# Tuning a minibinder against a Bacillota ACT domain protein

The target was BHU72_09375, a UPF0735 ACT domain-containing protein from Bacillota. The sequence used may represent one domain of it.

Target sequence: MSKQTTYYLVQEDILPDVVIKTALAKELLNRGEVATVKEAVERVGISRSVFYKYKDGIIPFHEASRERIVTIALDLKHESGILSKVLSAVANHQGNILTINQTLPLQGMAIVTLTIETKSMDVDLPLLLENLVSLQGVKKAHLVGQN

The binder was a helical miniprotein of 94 residues.

Starting design: GLPEYLLDQLAAFAEYLDIRYRNKARRLADKDPEKARRLREFADAARALAEELQKPPSPEQARRVRERYAEVRRLARALGISAGFESFDRVINQ

Modelled complex:
Amino acid sequence: MSKQTTYYLVQEDILPDVVIKTALAKELLNRGEVATVKEAVERVGISRSVFYKYKDGIIPFHEASRERIVTIALDLKHESGILSKVLSAVANHQGNILTINQTLPLQGMAIVTLTIETKSMDVDLPLLLENLVSLQGVKKAHLVGQN
Amino acid sequence: GLPEYLLDQLAAFAEYLDIRYRNKARRLADKDPEKARRLREFADAARALAEELQKPPSPEQARRVRERYAEVRRLARALGISAGFESFDRVINQ
């Protein structure tokens, strides 16, 4: 990693295909589906030189969230028990809540910001967010930042 | 008296502590039974705090909430658990 590196979180469909294929090749190697870089790059359709050019600059979002502290924001209906269901879901997935911040309600809605250490979770961050937004009274759940 | 939304947040946090650390105690029961027992004691204290917070607001309830929080915080410190408590320490102890 370079000494001064800024990372961005972007939707996959914005990235050039060669960058996505590099991430896929890394995934194949990590899961053991291929044994060598040669096999990985042949499978996804890039050169070895392209792979080495991008491999350290692209990190799959789920891998980053598993190793990091994340900040998520939730738009909650302001009703008793909704926050409890949210925090209980995080506990059931073994997330370590570091901070909880909730705005004063505005028009029956509140924003809750959670900082979560994710390394011990039994699901990845995208699945956690999907599970949270499915709870009654949760209108949005999204990643704000990570370390 | 504390604002109602802060009491709701504290109740949610106490329920989270109960679930998270009771689950951790179960996972450690065979490998480190002494730590598992201490984590269960902590989870029990968190559950008692959550139960107190569900009672009707009153000056007596507010005093018992502060006492329950102090016990949860004491056990947390003994276990090296500090995560999440900063959100409440200043508010509860005023």
């Amino acid at each position: 990693m370079s000494k001064q590196t800024t990372y961005y979180l972007v939707q996959e469909d914005i990235l050039p295909d060669v960058v996505i294929k590099t991430a896929l090749a890394k995934e194949l190697l990590n899961r053991g589906e291929v044994a060598t870089v040669k096999e990985a790059v042949e499978r996804v359709g890039i050169s070895r030189s392209v792979f080495y050019k991008y491999k350290d600059g692209i990190i799959p979002f789920h891998e980053a969230s598993r190793e990091r502290i994340v900040t998520i924001a939730l738009d909650l209906k302001h009703e008793s028990g909704i926050l409890s269901k949210v925090l209980s879901a995080v506990a059931n997935h073994q997330g370590n809540i570091l901070t909880i911040n909730q705005t004063l309600p505005l028009q029956g809605m509140a924003i809750v910001t959670l900082t979560i250490e994710t390394k011990s979770m039994d699901v990845d961050l995208p699945l956690l967010l999907e599970n949270l937004v499915s709870l009654q009274g949760v209108k949005k759940a999204h990643l704000v930042g990570q370390n | 008296g504390l604002p109602e939304y802060l009491l709701d947040q504290l109740a949610a946090f106490a329920e989270y502590l109960d679930i998270r650390y009771r689950n951790k105690a179960r996972r450690l029961a065979d490998k480190d039974p002494e730590k598992a027992r201490r984590l269960r004691e902590f989870a029990d204290a968190a559950r008692a705090l959550a139960e107190e917070l569900q009672k009707p607001p009153s000056p007596e309830q507010a005093r018992r909430v502060r006492e329950r929080y102090a016990e949860v915080r004491r056990l947390a410190r003994a276990l090296g658990i500090s995560a999440g408590f900063e959100s409440f320490d200043r508010v509860i102890n005023q």

The site on the target comprised a helix (L83, S84, L87, S88, A91, N92), a loop (Q94, G95) and the strand that follows (N96, I97, L98, I100, Q102). The binder's helix 1 lay across it, while its helix 4 and a nearby loop met the strand. All structures and binding changes described here were computed, and none was measured in the lab. Each step was built on the current lead, the best design up to that point.

## Step 1: I19->H and F88->R

The predicted verdict on I19->H with F88->R was much worse binding. The binder's I19 had packed against target S88 and A91, whereas histidine touched S88, left A91 and hydrogen-bonded to N92. At binder position 88, arginine traded the phenylalanine's packing on target I100 for a hydrogen bond to its backbone.

The binder's Y16 and R20 also lost backbone bonds to target G95 and Q94, respectively. The new polar contacts apparently could not repay these losses, though neither substitution could be blamed alone.

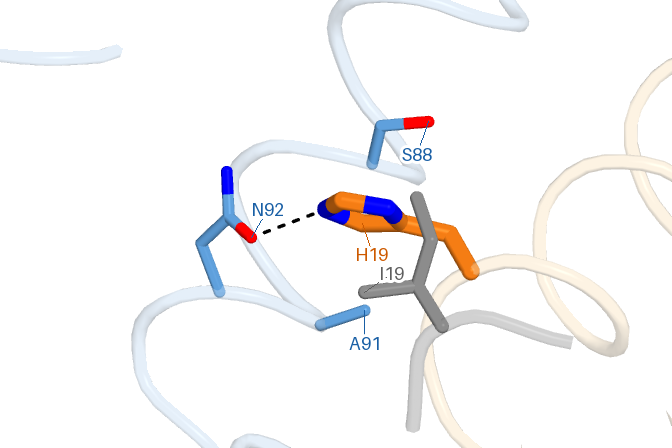
I19->H beside target S88, A91 and N92, with the old side chain in gray, the new one in orange and target residues in blue. Dashes in these pictures mark polar contacts in a single prediction; the description keeps to bonds found in a majority of the models.

## Step 2: Y16->H

Predicted binding after Y16->H was far weaker. The binder's tyrosine had packed on target L87, A91 and I97 and hydrogen-bonded to the backbone of G95 and I97. Histidine kept those packing partners and the I97 bond, but bonded to the L87 backbone in place of G95. Binder Q9 also gained contact with target I100.

Such similar contacts hardly explained so large a drop. Possibly the shorter, more polar ring filled this hydrophobic patch less well.

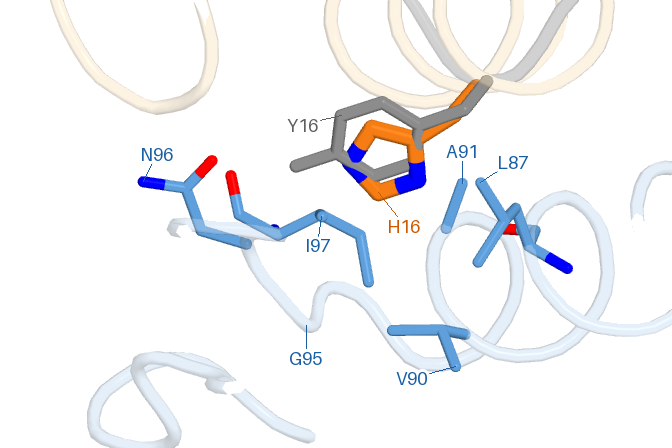
Y16->H among target L87, A91, G95 and I97.

## Step 3: D8->L and Y16->I

With D8->L and Y16->I, the modelled association deteriorated sharply. The binder could no longer be placed with confidence, so new contacts could not be read. Its D8 had only grazed target S80, making Y16 the likelier source of trouble: isoleucine is hydrophobic but lacks tyrosine's reach and hydroxyl group.

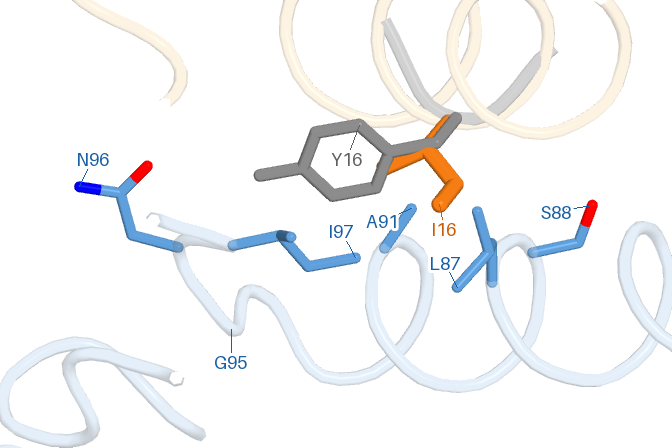
Y16->I laid onto the earlier design's pose, near target L87, A91, G95 and I97.

## Step 4: E86->Q

For E86->Q, the computed verdict was steady binding. The glutamate on binder helix 4 had no consistent target contact, and glutamine merely brushed target L98. The charge seemed to matter little, and the starting design remained the lead.

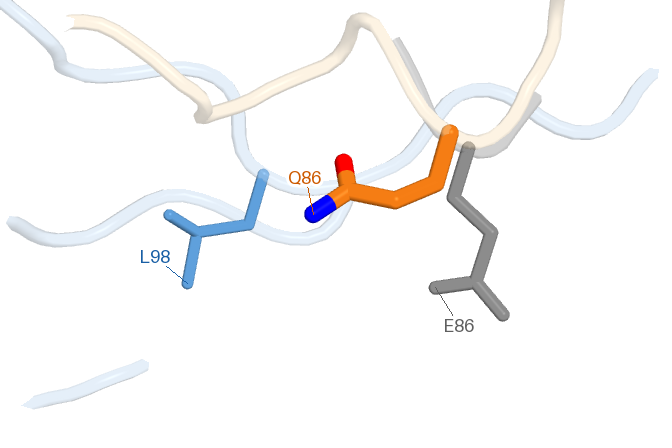
E86->Q near target L98.

## Step 5: A83->S

Binding after A83->S was predicted to be about the same. This binder loop residue packed against target L98 as either alanine or serine. The added hydroxyl found no hydrogen-bonding partner on the target, and the substitution was not kept.

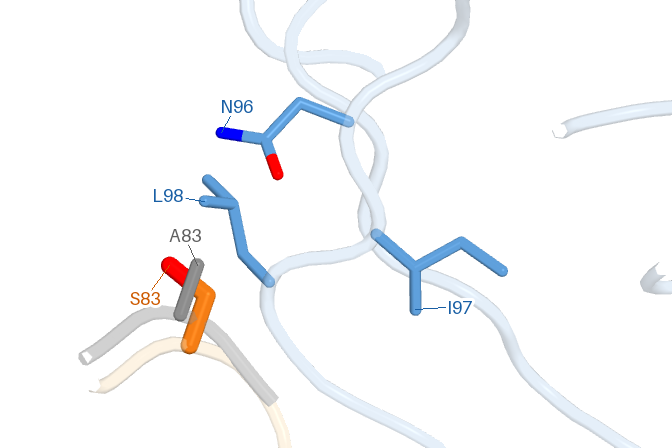
A83->S beside target N96, I97 and L98.

## Step 6: R20->Y

With R20->Y, the association appeared to improve in the prediction. The binder's arginine had hydrogen-bonded to the backbone of target Q94 and G95 and packed on N96. Tyrosine gave up those bonds and lay against A91, Q94, G95 and N96, while binder I19 gained packing on target N92.

A broad ring probably suited this surface, where alanine and glycine leave room for close approach, better than a flexible charged chain did. This variant became the current lead.

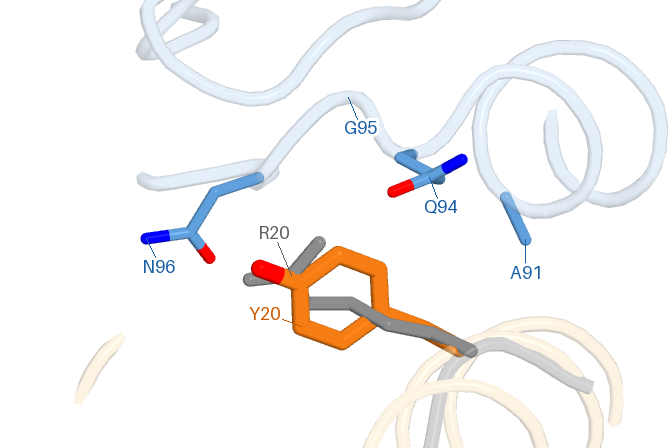
R20->Y against target A91, Q94, G95 and N96.

## Step 7: E15->D and S87->K

The predicted verdict on E15->D with S87->K was improved binding. At binder position 15, aspartate kept the hydrogen bond to target S84 using a shorter, less flexible side chain. The binder's S87 had bonded to the target I100 backbone at the start but made only marginal contact in the current lead, and lysine restored a bond there. Binder Q9 lost its packing on target Q102.

Lysine's longer reach may have helped, as may aspartate's lower flexibility, but their contributions were not separated. Both were carried forward.

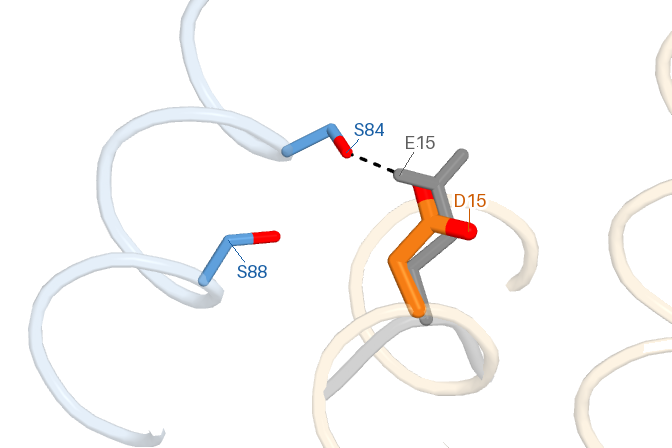
E15->D near target S84 and S88.

## Step 8: Y16->A and I19->E

Computed binding after Y16->A and I19->E was much weaker, and no reliable pose emerged. Alanine removed the binder ring that had spanned target L87, A91 and I97. Glutamate put a charge where isoleucine had packed on target S88, A91 and N92. Either change could plausibly have disrupted the interface.

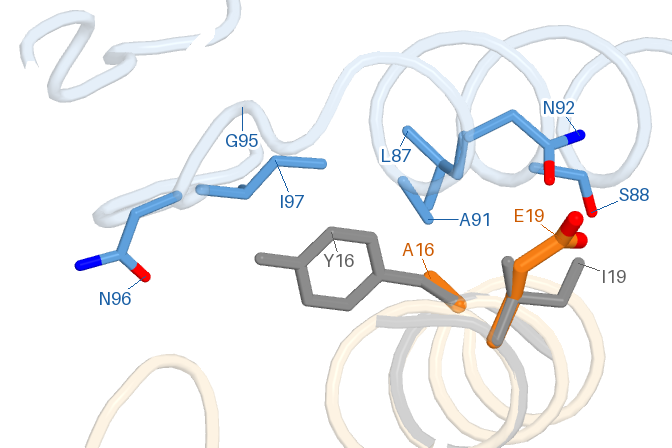
Y16->A and I19->E laid onto the earlier design's pose, near target L87, S88, A91, N92 and I97.

## Step 9: I19->G

With I19->G, the predicted association fell off steeply. The binder's packing on target S88, A91 and N92 shrank to a faint touch on A91. This single substitution showed that position 19 mattered in its own right. Glycine probably left a gap and may also have loosened helix 1.

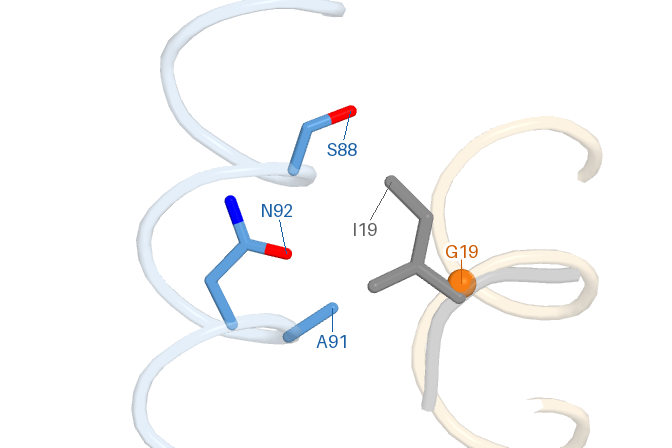
I19->G opposite target S88, A91 and N92.

## Step 10: R90->E

The modelled verdict on R90->E was essentially unchanged binding. Neither side chain made lasting contact with the target from binder helix 4, which probably explained why even a charge reversal was tolerated. The lead kept its arginine.

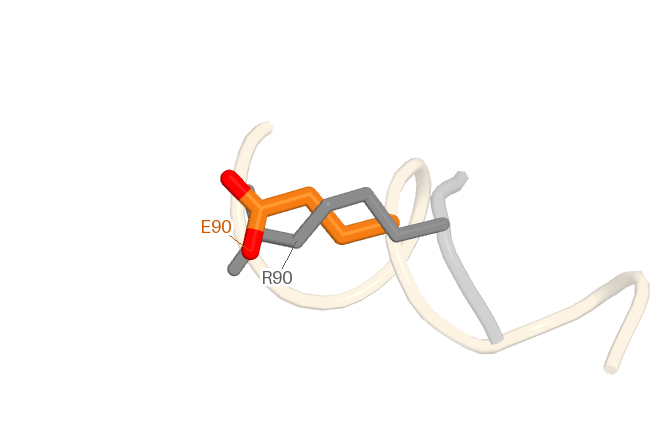
R90->E, with no target residue close enough to be drawn.

## Step 11: L28->I

Expected binding after L28->I was about the same. Although it belonged to the binder's helix 1, this position stayed out of the interface with either side chain. The substitution was set aside.

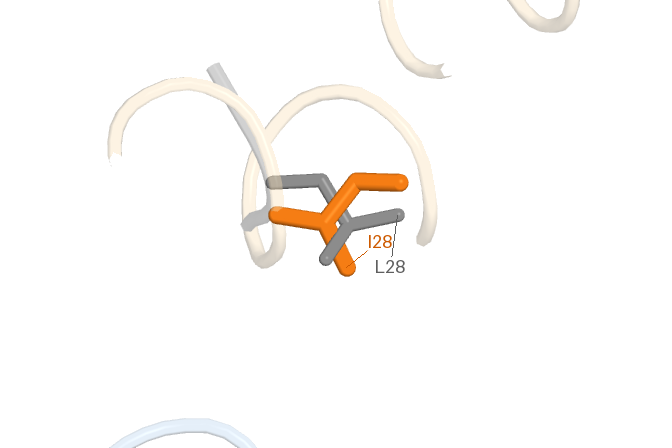
L28->I with the old binder laid onto the new pose and no target residue close enough to be drawn.

## Step 12: D15->M and R27->M

With D15->M and R27->M, the computed association worsened greatly. Methionine at binder position 15 packed on target S84 but lost the hydrogen bond. The binder's R27 had both bonded to and packed on target Q94, which its replacement scarcely reached.

These polar target residues probably needed polar partners, though the pair did not reveal which loss cost more.

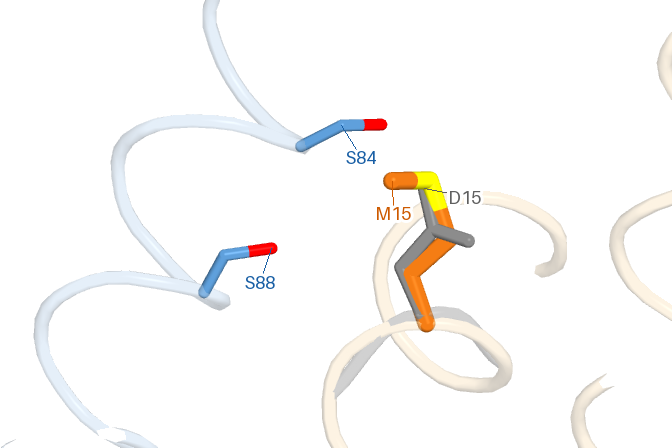
D15->M near target S84 and S88.

## Step 13: E86->Q

Tried again on the current lead, E86->Q drew a verdict of steady predicted binding. This time neither glutamate nor glutamine held any regular contact with the target, and the binder kept E86.

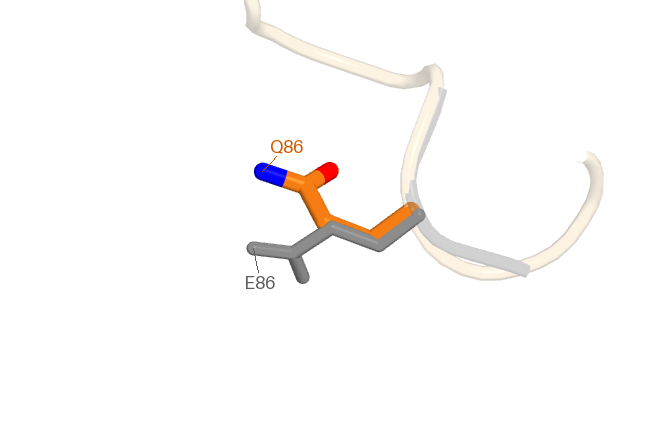
E86->Q with the old binder laid onto the new pose and no target residue near enough to be drawn.

## Step 14: I19->Q

Predicted binding after I19->Q was far weaker. The binder's glutamine still packed on target S88 and A91 and added a hydrogen bond to the S88 backbone, but it lost N92.

As with histidine, a new hydrogen bond did not rescue the design. Together, the variants at position 19 suggested a need for compact hydrophobic bulk.

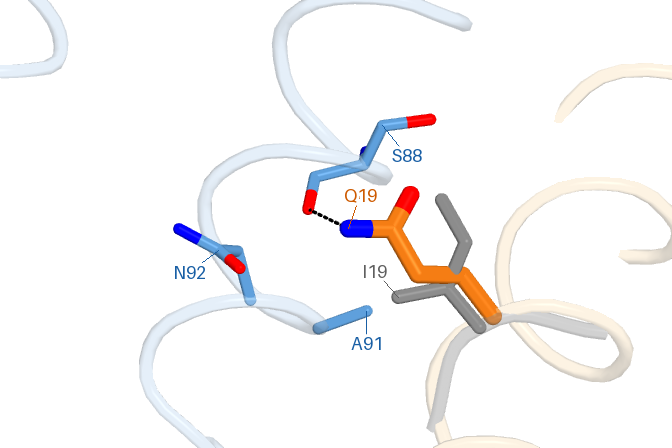
I19->Q beside target S88, A91 and N92.

## Step 15: F13->W

With F13->W, the modelled association seemed to hold. The binder's phenylalanine had packed on target I100, and tryptophan reached I97 as well. There was apparently room for the larger ring but no clear benefit, so F13 stayed.

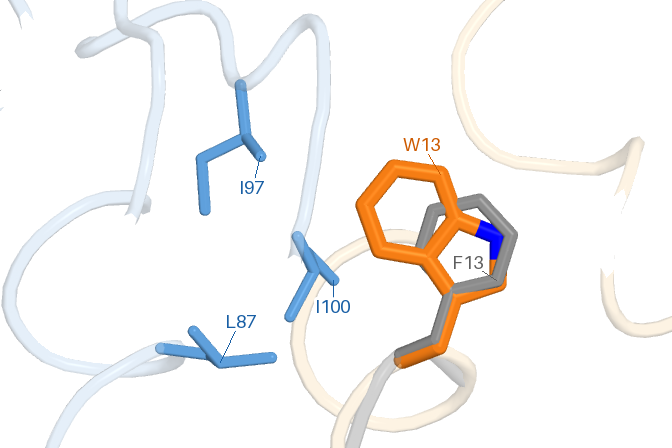
F13->W near target L87, I97 and I100.

## The resulting design

The best design was the one from step 7, carrying E15->D, R20->Y and S87->K. It had a confidently modelled interface and was predicted to bind far better than the starting design.

Final design: GLPEYLLDQLAAFADYLDIYYRNKARRLADKDPEKARRLREFADAARALAEELQKPPSPEQARRVRERYAEVRRLARALGISAGFEKFDRVINQ

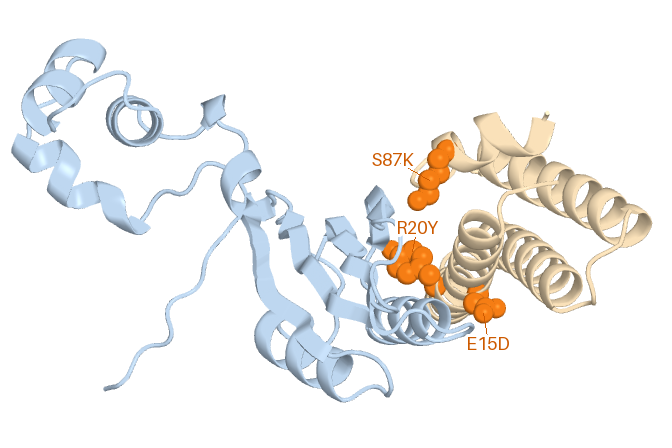
The whole final complex, with the target in pale blue, the binder in pale orange and side chains that differ from the start as orange spheres.

## What this target wants from a binder

The predictions favored a helix presenting Y16, I19 and Y20 around the target's A91. Binder position 16 did best with tyrosine, which combined packing on target L87, A91 and I97 with backbone hydrogen bonds to G95 and I97. Position 19 favored branched, hydrophobic isoleucine against the target helix, and position 20 favored an aromatic ring over the target's Q94 to N96 stretch.

Around this core, binder Q9 and A12 covered target L83, either aromatic tried at position 13 served for target I100, and a small residue at 83 met target L98. The preferred polar contacts, tested only in paired substitutions, were binder D15 to target S84, R27 to target Q94 and K87 to the target I100 backbone.

The predictions argued against shrinking binder position 16, putting glycine or polar residues at 19, and replacing both D15 and R27 with methionine. Substitutions at binder positions 28, 86 and 90, which had little or no target contact, offered no computed gain.